User: A tyrosine on a helix of a Pseudomonadota phage tail assembly protein sits amid the site this nanobody faces. How do the two meet?

Target: MSISIKKLSDDVFEVIVAKTSTTTHTVTVTDQSLTDLTDDNATKVQLLEFSFNFLLEREPNTSILSSFDINVISRYFSDYRDEVTRWCDES

Starting nanobody: EVQLVESGGRLVRTGGSLRLSCAASGRTFSINQMGWFRQAPGKEREVVAAIGLRTGAAWHADFVKGRFTISRDNAKNTVYLQMNSLKPEDTAVYYCAATRKILQLSDEYDYWGQGTQVTVSS

Computed backbone of the complex, before any changes:
Amino acid sequence: MSISIKKLSDDVFEVIVAKTSTTTHTVTVTDQSLTDLTDDNATKVQLLEFSFNFLLEREPNTSILSSFDINVISRYFSDYRDEVTRWCDES
Amino acid sequence: EVQLVESGGRLVRTGGSLRLSCAASGRTFSINQMGWFRQAPGKEREVVAAIGLRTGAAWHADFVKGRFTISRDNAKNTVYLQMNSLKPEDTAVYYCAATRKILQLSDEYDYWGQGTQVTVSS
């Protein structure tokens, strides 16, 4: 399995998950979202890599929505924000 | 081809409680998330709650948080909406819906039930 992240614009990223099936996801990460989630202790790319590892531990890549704002993850998974904080503290 | 059948909608008093059920049948292997939506007269359909069928992760809209709880019984392919502390503004047709994706909090779901009427009298 591999996760490839490409910046499309300041706030928009293409995330490609290569497994048995390859899926592509367009994810929006605003500066406000990065600050709210990480207190600026991570880059947008680092946050995206963490976030897709978090999602893939819980769901196959074929189930993940193809286009979303990163804040949807915290609305869907109640433990996501605490896990981001823990991850940032461990770096 | 997934069929969704809602039940449990009825007339209740303000402050009352009600449980809605939605039974899924057909090709249920293909669905990963189910949700409850509602539409009041003259209003747009809105998401009430959603639940991931693989993990049980559950989300509730702010306007029902603390009053409504979505839950699932995977053995019966059924989701429930427990509705407590009902208010007249909860009066609506409630729809069950299912989708093949997770993280979907808009009304872009693949399968829909026929709806069940909930009426809350003052």

Reply: The structures and binding changes here are all computed, not measured in a lab. Numbering is sequential along each chain, without an antibody scheme.

That tyrosine, target Y76, hydrogen-bonds with binder Q33 in CDR1. In CDR3, binder L103 nestles among target L55, L65, F68, V72, I73, Y76 and F77, while binder I102 pairs backbone to backbone with target loop residue S63.

User: What happens with binder replacements W59->L and K101->H?

Reply: Predicted binding is much weaker, with no reliable pose. Binder W59 in CDR2 rests against target R75, and binder K101 hydrogen-bonds to target T62's backbone. The shorter replacements may not reach these partners.

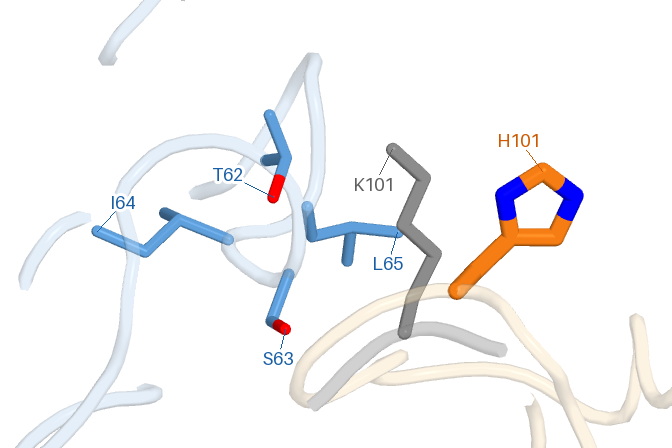
K101->H overlaid on the baseline pose near target T62 and L65, with the old side chain gray, the new orange and target residues blue. Here and below, any dashes link polar atoms that lie close in one sampled model; a bond that most other predictions lack is treated as absent in the text.

User: What about A57->S, L103->W and Q104->M?

Reply: They are predicted to diminish binding sharply. Binder A57 touches target Y76 and F77, while binder Q104 only grazes target L65. Tryptophan may overfill leucine's hydrophobic pocket, though its effect isn't isolated.

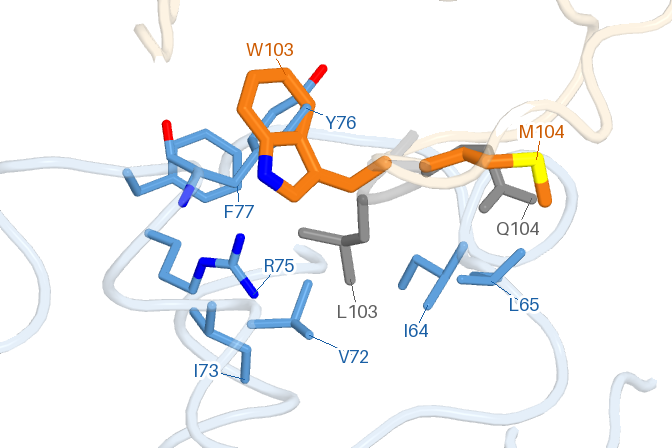
L103->W and Q104->M overlaid near target L65, V72 and Y76.

User: And F29->S with L105->I?

Reply: This step is predicted to boost binding and becomes the baseline. The branched side chain at binder 105 shifts from target R75 to V72, a plausible hydrophobic match. Binder 29 in CDR1 has no stable target contact either way, so any contribution is probably indirect.

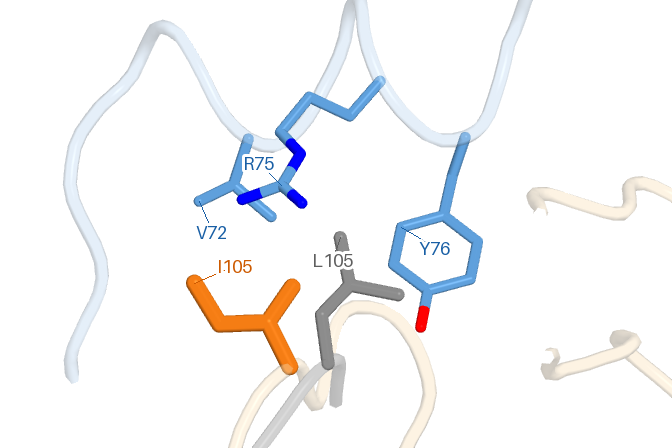
L105->I beside target V72, R75 and Y76.

User: How do T55->G, A58->T and I105->P fare?

Reply: They are predicted to be very harmful. Glycine removes the CDR2 side chain lying against target R58 and F77, and proline may distort CDR3 beside target V72. Binder A58 only brushes the target.

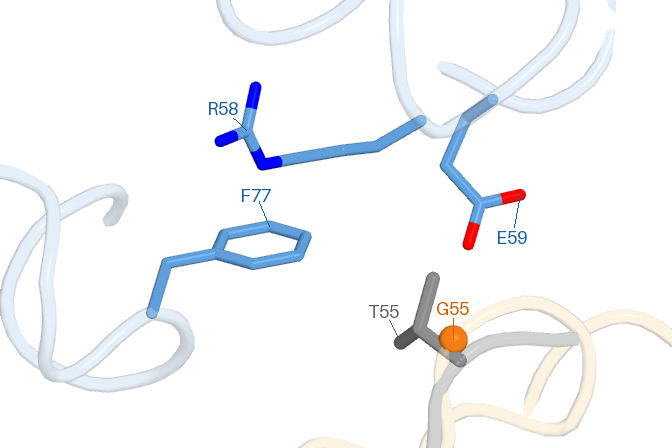
T55->G overlaid near target R58 and F77.

User: What about Q33->V and L103->Y?

Reply: Predicted binding is far weaker. Valine cannot reproduce glutamine's side-chain hydrogen bonding to target Y76, and tyrosine brings bulk and a hydroxyl that may suit the hydrophobic pocket poorly.

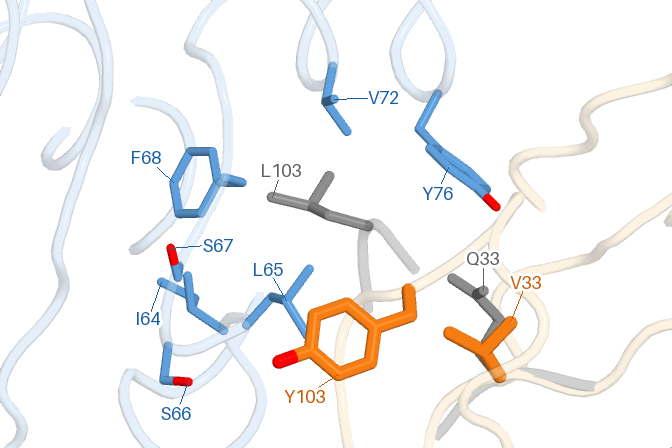
L103->Y and Q33->V overlaid near target F68 and Y76.

User: And Q33->E, T55->S and I102->V?

Reply: Together they are predicted to diminish binding greatly. Glutamate introduces charge beside target Y76. The other replacements each trim a carbon from side chains touching target F77, possibly loosening the fit.

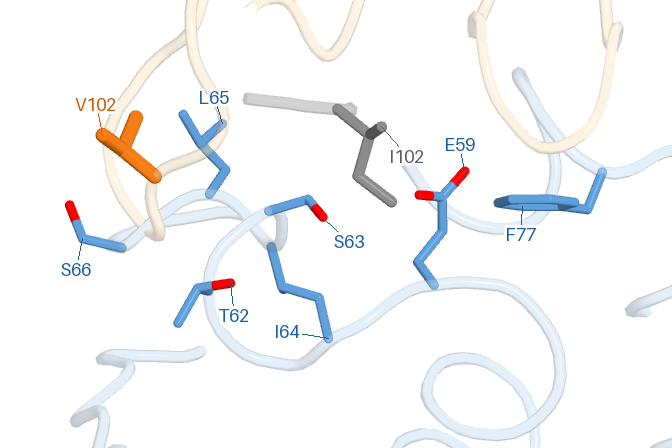
I102->V overlaid near target E59, I64 and F77.

User: What do A58->V and Q104->I do?

Reply: The pair is predicted to be very harmful. Binder Q104 lies against target L65 in this baseline, while binder A58 skims target R75 and Y76. These modest contacts don't explain so large a loss.

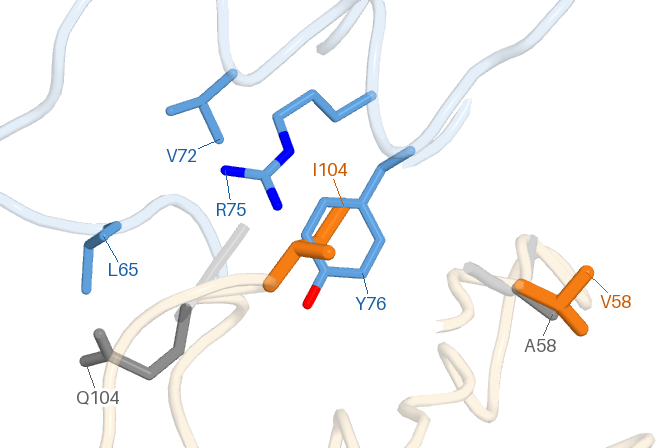
Q104->I and A58->V overlaid near target L65, R75 and Y76.

User: How about L103->W, Q104->R and Y109->G?

Reply: Much weaker binding is predicted. Tryptophan again may crowd the pocket, and arginine puts charge beside target L65. Binder Y109 makes no lasting target contact, though glycine could loosen CDR3.

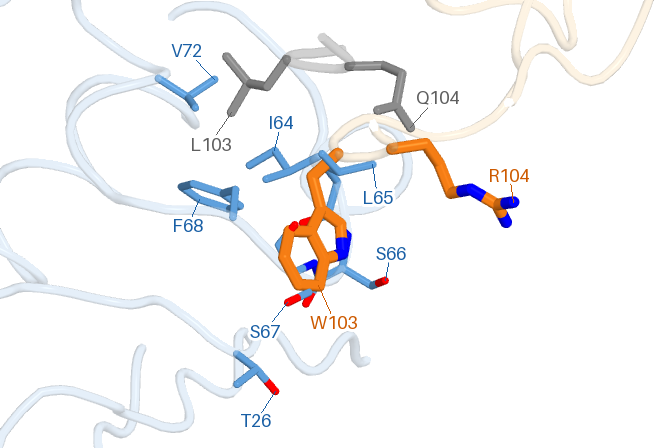
L103->W and Q104->R overlaid near target L65, F68 and V72.

User: And T99->S with I105->P?

Reply: This step is predicted to diminish binding severely. Binder T99 has no consistent target contact, whereas binder I105 meets target V72. Proline, which restricts the backbone and lacks an amide hydrogen, is the likelier cause, but is not tested alone.

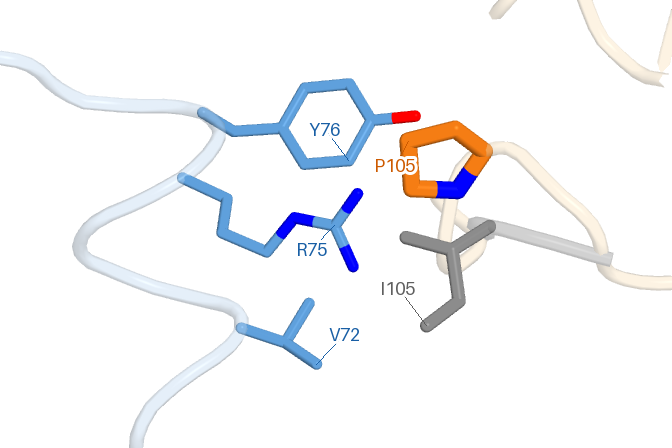
I105->P overlaid near target V72 and R75.

User: What about I102->N and Q104->Y?

Reply: Predicted binding is far weaker. Binder I102 fits against target E59, I64 and F77, a largely nonpolar setting that asparagine probably suits poorly. Tyrosine also adds bulk beside target L65.

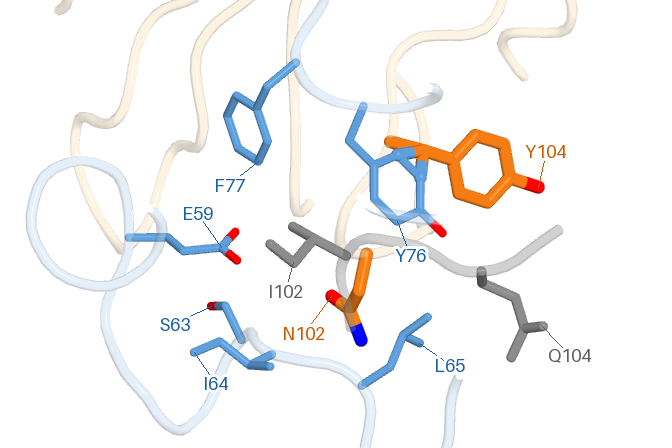
I102->N and Q104->Y beside target I64, L65 and F77.

User: And R54->K, W59->I and L103->W?

Reply: They are predicted to be very harmful. Binder R54 in CDR2 forms a salt bridge with target E59; lysine keeps the charge but changes its geometry. Isoleucine removes the ring now touching target Y76, and tryptophan in the pocket remains suspect.

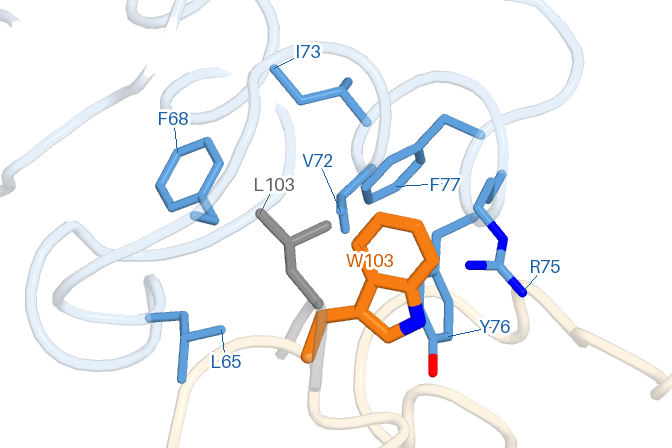
L103->W overlaid near target F68, V72 and Y76.

User: What follows from R100->K and I105->L?

Reply: Predicted binding is stronger, and both enter the baseline. Binder 105 returns from target V72 to R75, while binder 100 grazes target S63 before and after. The contacts don't explain the gain, and reversing the earlier replacement suggests that both leucine and isoleucine fit.

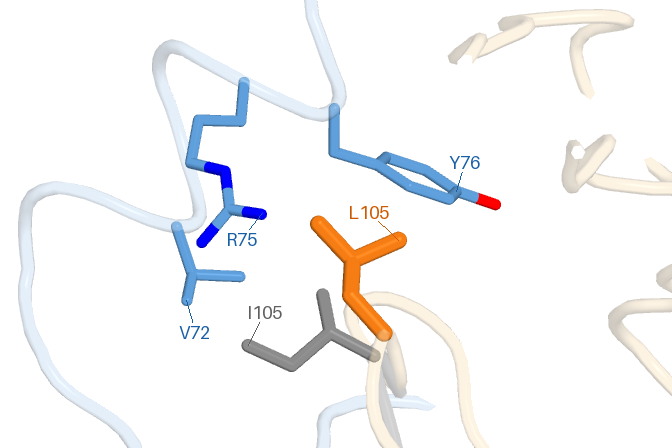
I105->L beside target V72 and R75.

User: How about W59->Y, L103->V and L105->W?

Reply: This step is predicted to diminish binding sharply. Valine may underfill the pocket, while the other replacements reshape side chains resting on target R75.

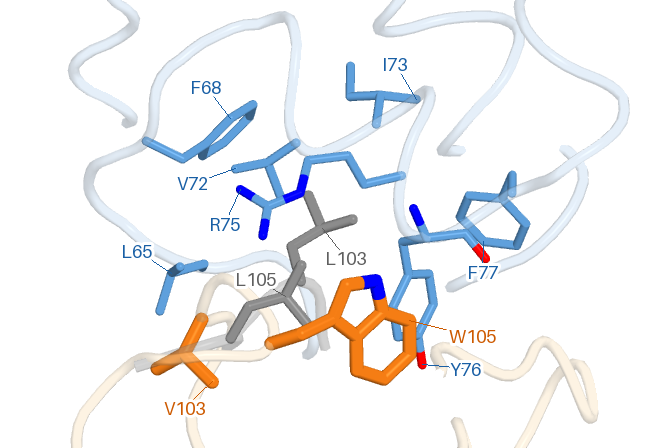
L103->V and L105->W overlaid near target F68, V72 and R75.

User: And N32->Y, R54->Y and I102->F?

Reply: Much weaker binding is predicted. Tyrosine cannot form the salt bridge to target E59, and binder N32's hydrogen bond to target S63 is at risk. Phenylalanine may displace the backbone at binder 102, which now bonds with target S63 and L65.

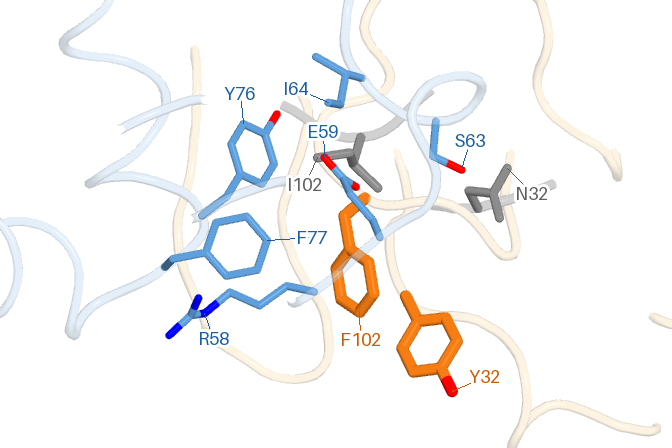
I102->F and N32->Y beside target E59, S63 and I64.

User: What about I51->L, L103->I and L105->Y?

Reply: They are predicted to be very harmful. Binder I51 hardly reaches target Y76. Isoleucine branches earlier than leucine, so the pocket may be sensitive to shape, although the new ring beside target R75 could equally be responsible.

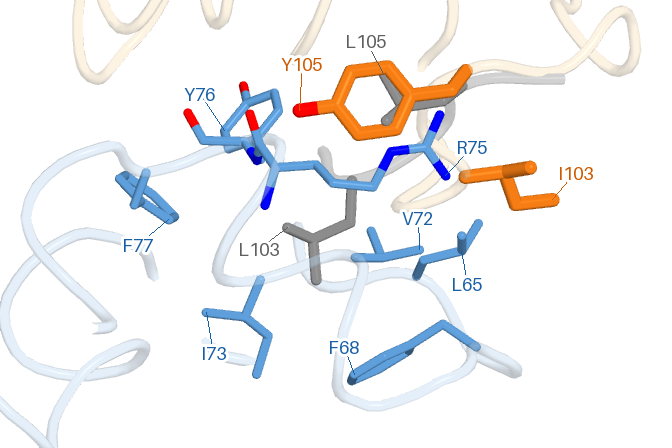
L103->I and L105->Y overlaid near target F68, R75 and Y76.

User: And G52->L, T99->H and L105->I?

Reply: These are predicted to be helpful and are carried forward. Binder 52 in CDR2 trades a backbone hydrogen bond to target Y76 for leucine's contact with target Y76 and F77, plausibly burying more aromatic surface. Binder H99 brushes target L65, and binder I105 spans target V72 and R75.

Nearby, binder A50 and W59 gain contact with target Y76 as binder A57 loses it. Binder T55 leaves target F77, and binder N32 touches target S63 without its hydrogen bond. No replacement can be credited alone.

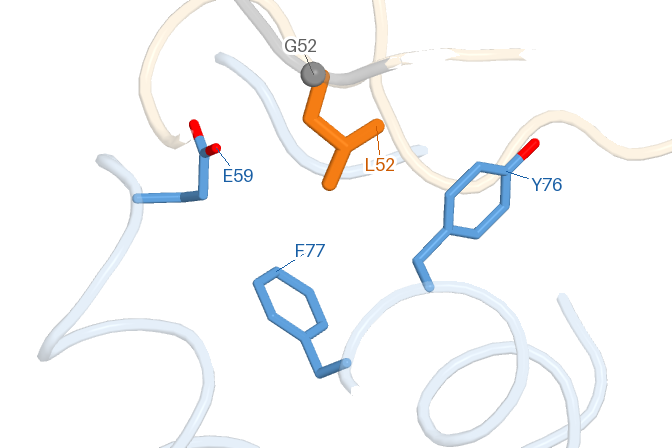
G52->L beside target E59, Y76 and F77.

User: Which design is best overall, and what does this target want?

Reply: The best carries F29->S, G52->L, T99->H, R100->K and L105->I, and its predicted binding is far stronger than the start's, with a confidently modelled interface.

Final nanobody: EVQLVESGGRLVRTGGSLRLSCAASGRTSSINQMGWFRQAPGKEREVVAAILLRTGAAWHADFVKGRFTISRDNAKNTVYLQMNSLKPEDTAVYYCAAHKKILQISDEYDYWGQGTQVTVSS

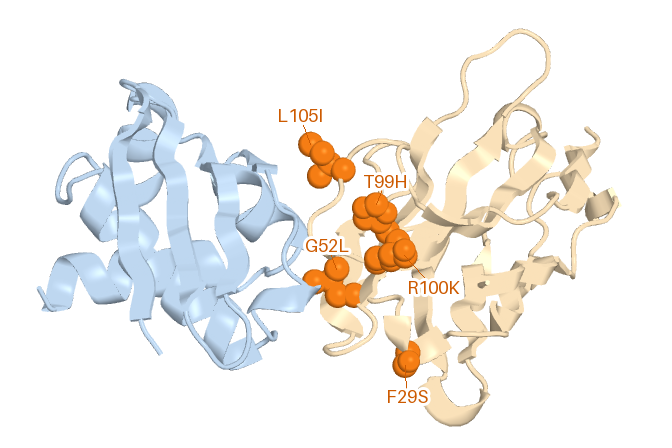
The final complex, with the target pale blue, the binder pale orange and side chains differing from the start as orange spheres.

The predictions favor leucine at binder 103, among target L55, F68, V72 and Y76, and isoleucine at binder 102, its backbone paired with target S63 and L65. They also favor nonpolar cover for target Y76 and F77, as binder L52 and W59 supply, and leucine or isoleucine at binder 105. The favored polar links are binder Q33 to target Y76, binder R54 to target E59, and binder K101 to target T62's backbone.

On the binder, they argue against aromatic or beta-branched residues at 103, smaller, polar or aromatic ones at 102, and proline or aromatics at 105. Because every step combines replacements, each preference remains an inference.